# Side-chain edits in a minibinder against a GntR-type protein

The starting design is a 68-residue minibinder that lays two helices and their connecting loop against an HTH gntR-type domain-containing protein from Streptosporangiaceae.

Target sequence: MLDRDGHIPLYRQIADIVGERILNGELTPGEPVPSETELKRDFDVAQMTARRVHRELRDRQLIHTVPGEGSFVGAPGTPRPPYLAPLYRQIADEVAATIRSGEIGANRPIPSERTLMLEHGVAKATIRQAIALLRTEGWVFTVPYRGTFASPPEHWPAPEPQSAAPPSP

Starting design: SAREDRQRRLERRAREAVVSHKELARQGQSPQGTLRLLIMQLRALERRVPGADFGDDIAELRRLVAAQ

This is the structural model for those sequences.
């Protein structure tokens, strides 16, 4: 939570929040960090504040920026490893986990595309890719004009093997 | 549980990052700063995930940093 009334500038507070997510291993080297647009939206700050957050994280040597592509965890020259799952795969895995745990019961609606867009900070196309993957794997089904719903357990994929590498697209 | 699933994902991603960046570093393709950050991340995971042990990985990453 931001302290908008304190003496510490907002960009530094936000950099501490994002920096801690990096340092605690939530993002590995080569992964994208929240964009300036996402920071503006998520923290309700001006564009210049969001830009200062990225500059601060770079000065802390936690991220580097690739023009036209975004900012990523690690030092300049860090490759984006091919083993990292695309965002749509990561989102699909998170939704599948909420279905597997029973947080979303069988035959109950999953969050809307708009809700998923806002929760994950991604474009509609990315959410549609995630839902398509969930459908293909048997986690959800779509009823025209009604929405997308969690499948009953008999349609779920087999549990992941403990040693399995992330699936390739 | 969702918490346990998240912890397993984080540990799995960390082990994949370790394998990838050890190999990249042997090829001269993973910067020292990135290897040091990865070491910090592994130590943080050891504190948060019961039973996680990256001691051998950290030792090898430190040797790769020193070799550059």
């Amino acid at each position: 939570m931001l302290d908008r009334d304190g003496h510490i500038p907002l960009y530094r507070q936000i950099a501490d929040i994002v920096g801690e997510r990096i340092l605690n291993g939530e993002l590995t080297p080569g992964e994208p960090v929240p964009s300036e647009t996402e920071l503006k939206r998520d923290f309700d700050v001006a564009q210049m504040t969001a830009r200062r957050v990225h500059r601060e994280l770079r000065d802390r040597q936690l991220i580097h920026t690739v023009p036209g592509e975004g900012s990523f965890v690690g030092a300049p020259g860090t490759p984006r490893p091919p083993y990292l799952a695309p965002l749509y795969r990561q989102i699909a895995d998170e939704v599948a986990a909420t279905i597997r745990s029973g947080e979303i019961g069988a035959n109950r609606p999953i969050p809307s595309e708009r809700t998923l867009m806002l929760e994950h900070g991604v474009a509609k196309a990315t959410i549609r890719q995630a839902i398509a993957l969930l459908r293909t794997e048997g986690w959800v089904f779509t009823v025209p004009y009604r929405g997308t719903f969690a499948s009953p357990p008999e349609h779920w994929p087999a549990p992941e093997p403990q040693s399995a590498a992330p699936p390739s697209p | 549980s969702a918490r346990e699933d998240r912890q397993r994902r984080l540990e799995r991603r960390a082990r994949e990052a370790v394998v990838s960046h050890k190999e990249l570093a042997r090829q001269g393709q993973s910067p020292q700063g990135t290897l040091r950050l990865l070491i910090m991340q592994l130590r943080a995971l050891e504190r948060r995930v019961p039973g996680a042990d990256f001691g051998d990985d950290i030792a090898e990453l430190r040797r790769l940093v020193a070799a550059q």

On the binder's first helix, Arg13 forms a salt bridge with target Glu31, while His21 and Leu24 rest against target Pro29 and Pro79. The binder's loop meets the target around Gly77, and its second helix runs across target Thr78, Pro29 and Ile22 to Gly25.

All structures and changes in binding here come from computation, not measurement. Each trial is compared with the reference, the best design up to that point.

## T34N

Q: If you try T34N in the binder, what outcome do you anticipate?

A: A large predicted decline. On the second helix, Thr34 packs against target Pro29 and Thr78, and hydrogen-bonds to Thr78 and the Ala75 backbone. Asparagine yields no reliable pose, perhaps because its amide cannot reproduce threonine's compact pairing of hydroxyl and methyl groups.

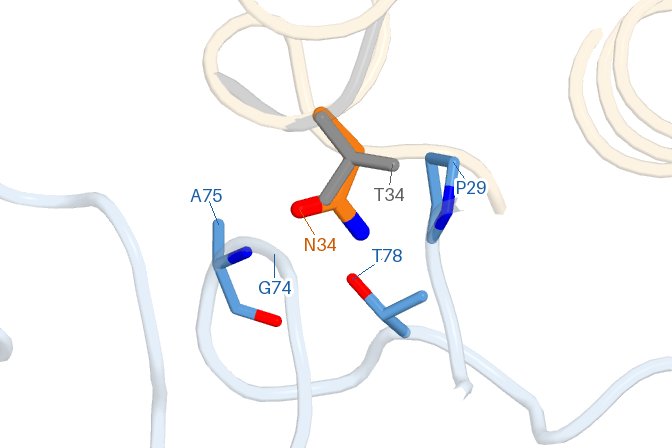
T34N beside target Pro29, Ala75 and Thr78, with the old side chain gray, the new one orange and target residues blue. Each close-up shows one of several predicted models, with close polar atoms joined by dashes; the discussion ignores those that don't recur across predictions.

## L24A

Q: What is your call on L24A: keep, cut or indifferent?

A: Keep; predicted binding improves, and this becomes the reference. Ala24 only grazes target Pro79, where leucine packed, but binder His21 gains contact with Pro79 and a hydrogen bond to the target's Pro29 backbone. Binder Arg13 also reaches the backbone of target Glu26. The smaller side chain may let the first helix settle closer.

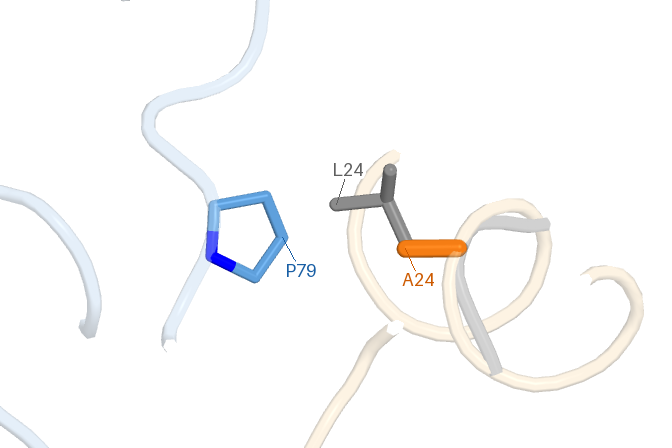
L24A beside target Pro79.

## T34S+R48Y

Q: With T34S+R48Y, does the binder hold the target any differently?

A: Yes, its predicted hold is far weaker, with no dependable pose. Serine lacks the methyl group of Thr34, which sits against target Pro29 and Thr78. Tyrosine cannot replace the salt bridge from second-helix Arg48 to target Glu26. Either edit could be responsible.

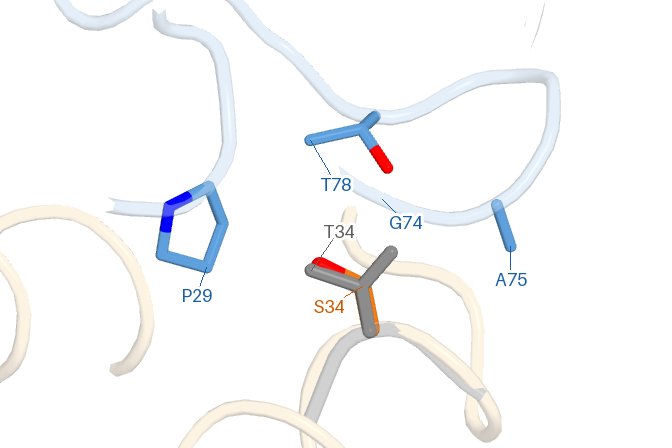
T34S beside target Pro29, Ala75 and Thr78.

## L37H

Q: True or false: L37H weakens predicted binding.

A: True, and greatly. Leu37, on the second helix, packs against target Ile22, whereas the histidine variant cannot be placed with confidence. A polar, rigid ring probably suits this nonpolar contact poorly.

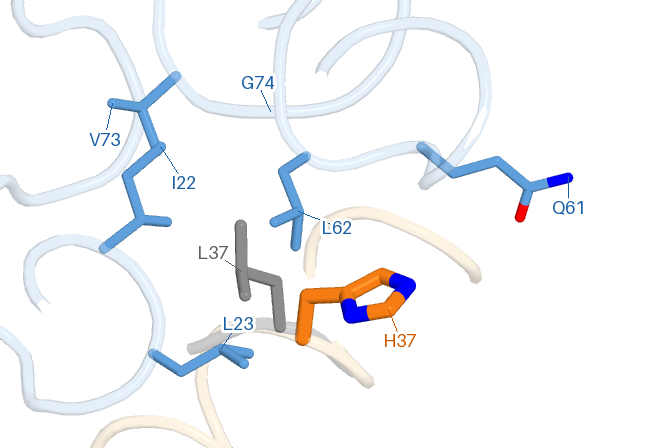
L37H near target Ile22, Leu23, Leu62 and Val73.

## L10I+L37T

Q: What does L10I+L37T do to affinity?

A: It sharply lowers predicted affinity, leaving no convincing pose. In the reference, first-helix Leu10 touches target Glu26 and binder Leu37 meets target Ile22. Threonine may be too short for the latter contact, and both new residues branch near the backbone, which helices tend to disfavor. Their effects cannot be separated.

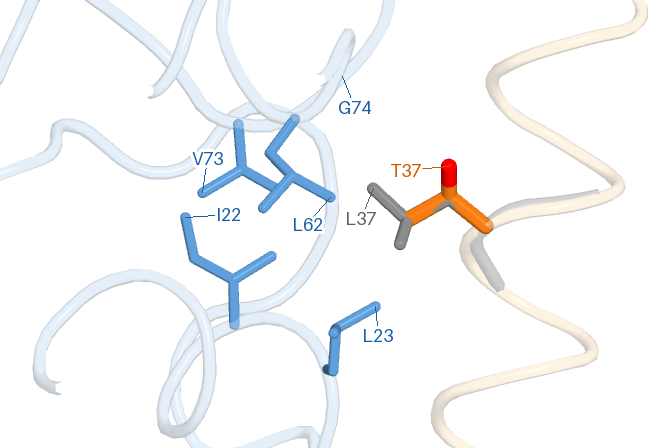
L37T near target Ile22, Leu62 and Val73.

## P31I

Q: Is P31I expected to enhance or reduce affinity?

A: It is expected to reduce it. Pro31, in the binder's loop, nestles against target Ala75, Gly77 and Thr78; isoleucine merely brushes the last two. Binder Ala17 also loses contact with target Thr28. Proline's ring may hold the loop in a shape that matches the target.

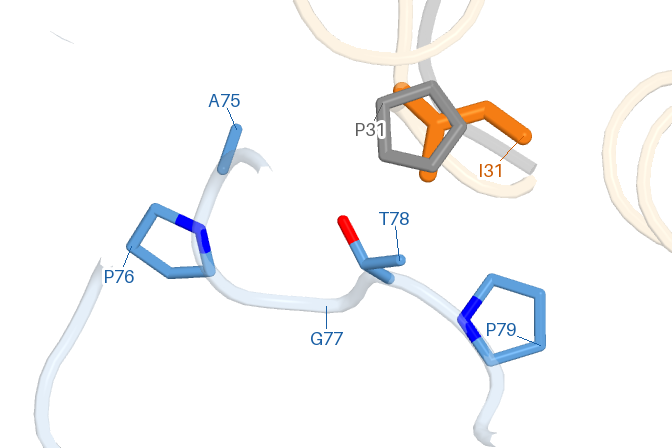
P31I beside target Ala75 to Pro79.

## S30L+L37F

Q: What outcome do you anticipate from S30L+L37F?

A: A large predicted decline, with no trustworthy pose. Ser30, in the binder's loop, hardly reaches target Pro79, while binder Leu37 lies against target Ile22. Phenylalanine is nonpolar but may be too bulky there, although the loop edit could also contribute.

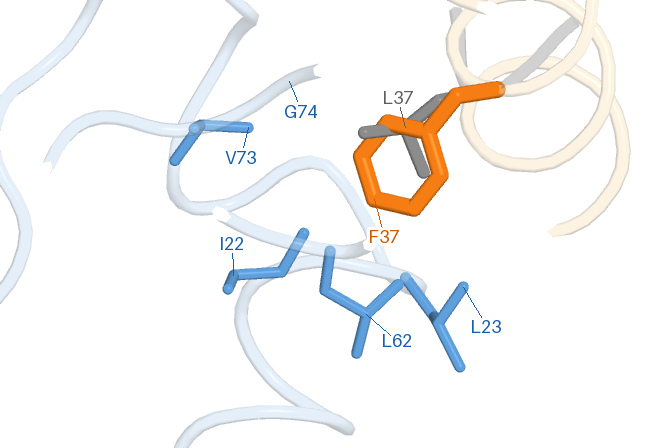
L37F near target Ile22, Leu62 and Val73.

## S20F

Q: Keep, cut or indifferent: where does S20F fall?

A: Keep; predicted binding improves greatly, and S20F joins L24A in the reference. First-helix Ser20 touches target Tyr83, whereas phenylalanine spreads across target Pro79, Arg80 and Pro81. Aromatic rings pack well against prolines, a likely source of the gain. Binder Arg9 and Arg13 also pick up contact with target Leu87.

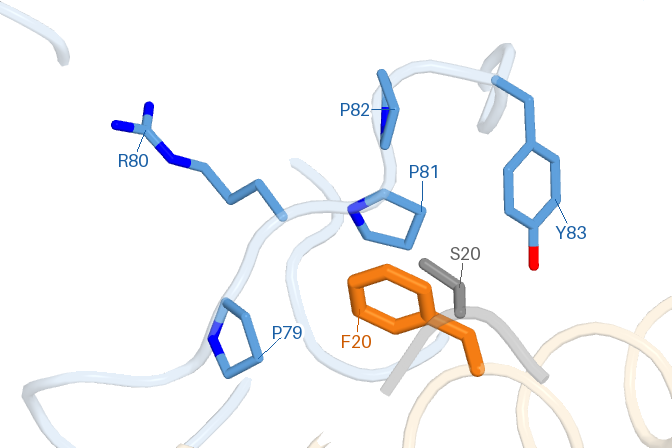
S20F beside target Pro79 to Tyr83.

## F20A

Q: If we swap in F20A, does the binder's hold change?

A: Yes, it is predicted to loosen greatly. Alanine touches target Tyr83 but gives up the ring's packing on target Pro79, Arg80 and Pro81. Like serine, it seems too small to cover that stretch.

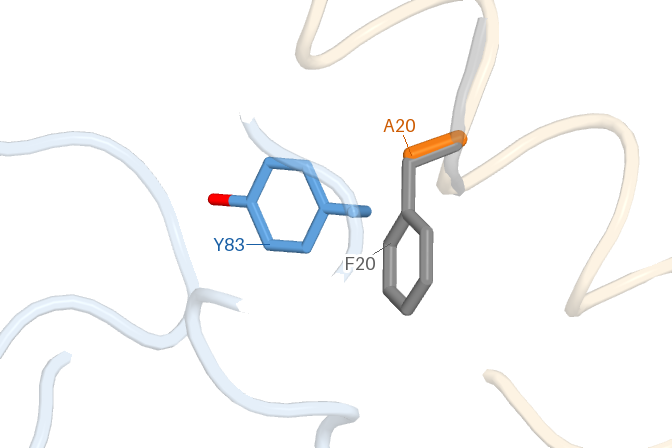
F20A beside target Tyr83.

## H21L+Q41W

Q: True or false: H21L+Q41W makes a weaker binder.

A: True; it is predicted to be far weaker, and its placement is uncertain. Binder His21 hydrogen-bonds to the target backbone at Pro29, and second-helix Gln41 does so at target Ile22 and Leu27. Leucine's side chain cannot make such bonds, and bulky tryptophan is unlikely to copy glutamine's pair. This trial isolates neither edit.

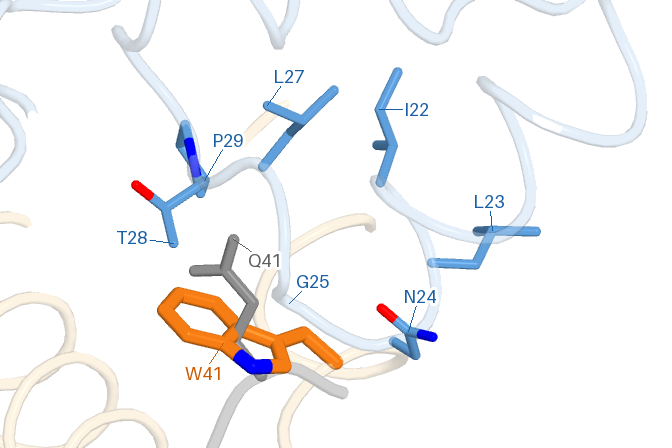
Q41W near target Ile22, Gly25 and Leu27.

## R13E+E16N

Q: How does R13E+E16N affect affinity?

A: Predicted affinity falls steeply, and no clear pose emerges. Binder Arg13 pairs with target Glu31 and hydrogen-bonds to target Gln90 and the Ala85 backbone, while first-helix Glu16 has no lasting contact. Repulsion between the new glutamate and target Glu31 is plausible, but E16N may share the blame.

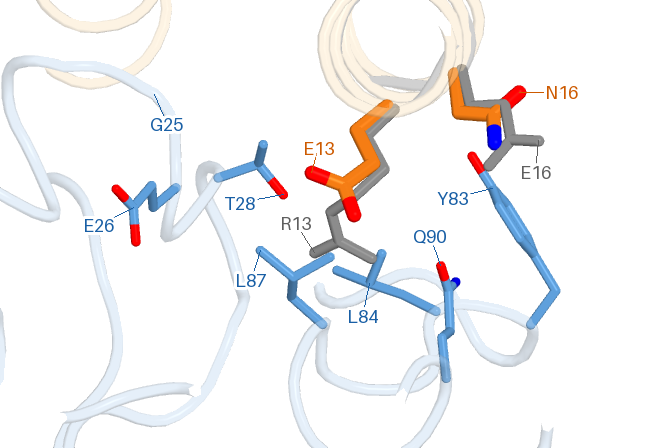
R13E+E16N near target Glu26, Tyr83, Leu87 and Gln90.

## E16D

Q: Should we expect E16D to enhance or reduce affinity?

A: Neither; predicted affinity is about the same, and the reference stays. Neither glutamate nor aspartate contacts the target consistently here, so shortening the side chain while keeping its charge probably disturbs little.

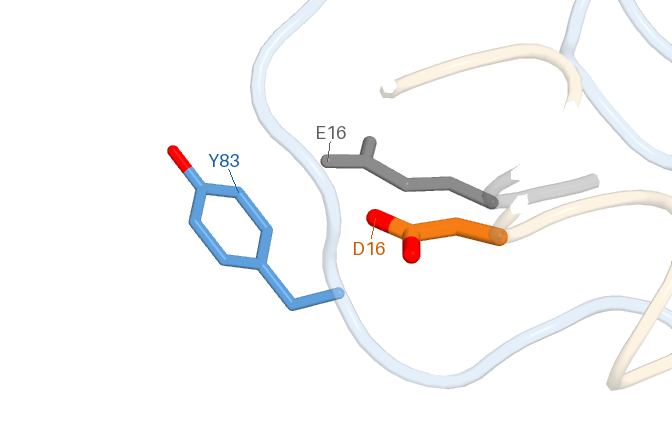
E16D near target Tyr83.

## E16Q+Q41E

Q: If you try E16Q+Q41E, what do you anticipate for binding?

A: A large predicted decline, without a reliable pose. Binder Glu16 has no steady partner to lose, but Gln41 bonds to the target backbone at Ile22 and Leu27. Charged glutamate cannot donate hydrogen bonds, making Q41E the likelier cause, though it is not tested alone.

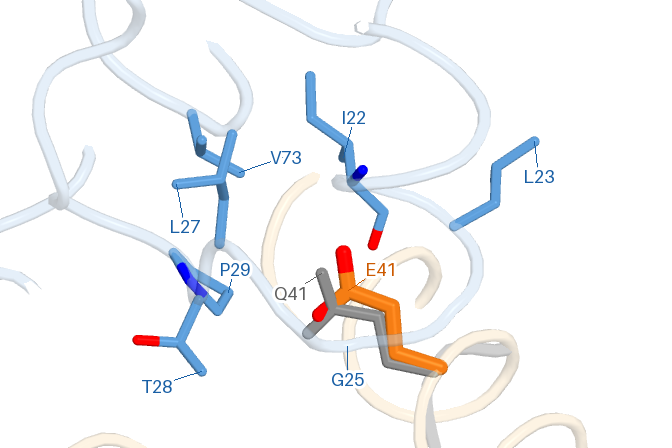
Q41E near target Ile22, Gly25 and Leu27.

## M40I+L45V

Q: What is your call on M40I+L45V: keep, cut or indifferent?

A: Keep; predicted binding improves, and both edits enter the reference. Before and after, these second-helix positions only skim target Leu23 and Asn24, respectively. Binder Glu16 gains packing on target Tyr83, while binder Arg9 loses a salt bridge to target Glu94. The contacts do not explain the gain, and neither edit can take sole credit.

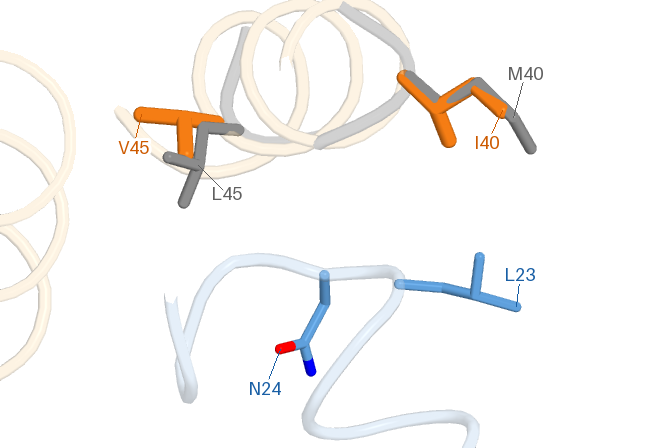
M40I+L45V beside target Leu23 and Asn24.

## H21L

Q: Does the H21L variant hold the target any differently?

A: Not really; predicted binding is about level, and the reference keeps His21. Leucine loses the hydrogen bond to the target's Pro29 backbone but still packs against target Pro29 and Pro79. Packing seems sufficient here, which points toward Q41W as the problem in H21L+Q41W.

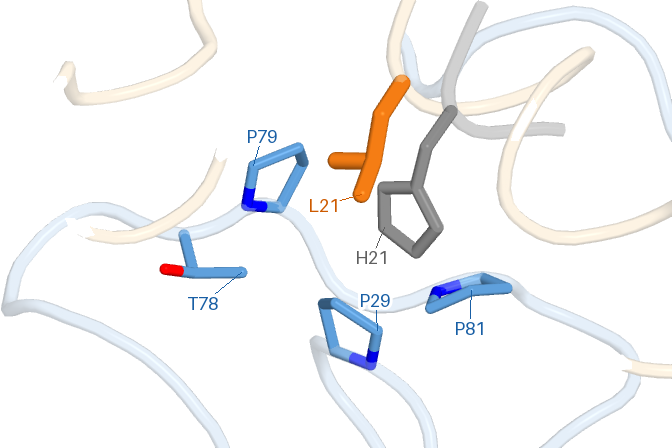
H21L beside target Pro29 and Pro79.

## L37S+A44L

Q: True or false: L37S+A44L weakens predicted binding.

A: True, by a wide margin, and no credible pose remains. Small, polar serine probably cannot replace Leu37 against target Ile22. Further along the second helix, Ala44 already touches target Asn24, so leucine might crowd it. Either or both could matter.

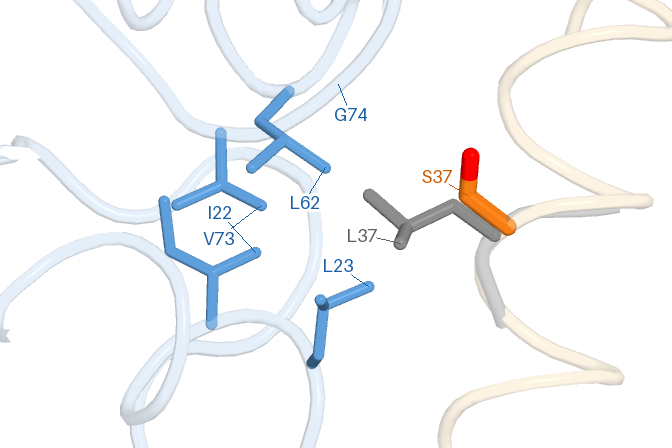
L37S near target Ile22, Leu62 and Val73.

## I40F

Q: What does I40F do to affinity?

A: Nothing meaningful; predicted affinity holds steady, and the reference keeps Ile40. Phenylalanine packs against target Leu23, which isoleucine scarcely reaches, so an added contact need not bring a benefit.

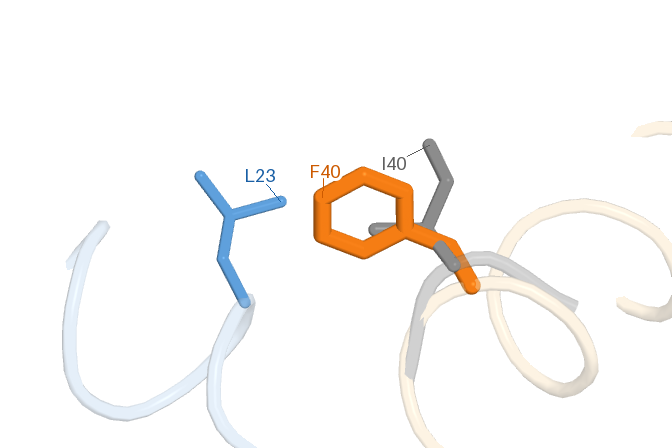
I40F beside target Leu23.

## R13G+F20R

Q: Is R13G+F20R expected to enhance or reduce affinity?

A: It is expected to reduce it greatly, with the pose left in doubt. Glycine removes the salt bridge to target Glu31 and may loosen the first helix. Arginine replaces the ring covering target Pro79 to Pro81 with a positive charge near target Arg80. Both edits plausibly contribute.

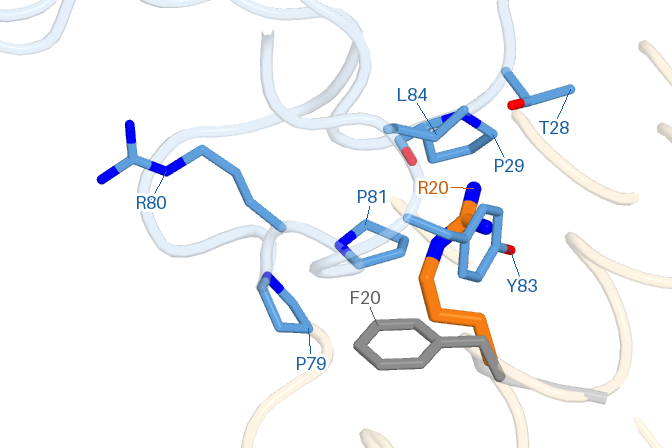
F20R near target Pro79, Arg80 and Pro81.

## What this target wants from a binder

The best design in the series carries S20F+L24A+M40I+L45V and is predicted to bind far better than the start, with a confidently modelled interface.

Final design: SAREDRQRRLERRAREAVVFHKEAARQGQSPQGTLRLLIIQLRAVERRVPGADFGDDIAELRRLVAAQ

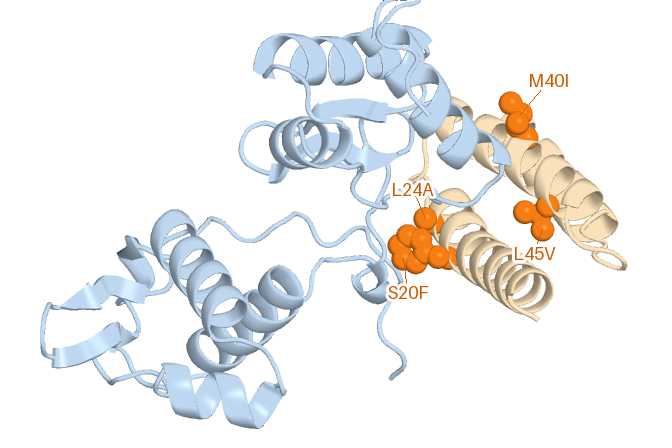
The final complex, with the target pale blue, the binder pale orange and side chains that differ from the start as orange spheres.

On the binder's first helix, the predictions favor an aromatic ring at position 20 over target Pro79 to Pro81, and a small residue at 24. In the loop, they favor Pro31. On the second helix, they favor Thr34 for combined packing and hydrogen bonding, and nonpolar Leu37 against target Ile22. Paired edits also suggest keeping binder Gln41, whose amide bonds to the target backbone, and positively charged Arg13 opposite target Glu31.

Binder positions 16, 21 and 40 appear more forgiving, accepting aspartate, leucine and phenylalanine, respectively. The predictions argue against a small residue at 20, isoleucine at 31, asparagine at 34 and histidine at 37. Every variant that replaces Thr34, Leu37, Gln41 or Arg13 has far worse predicted binding, though most also carry a second edit.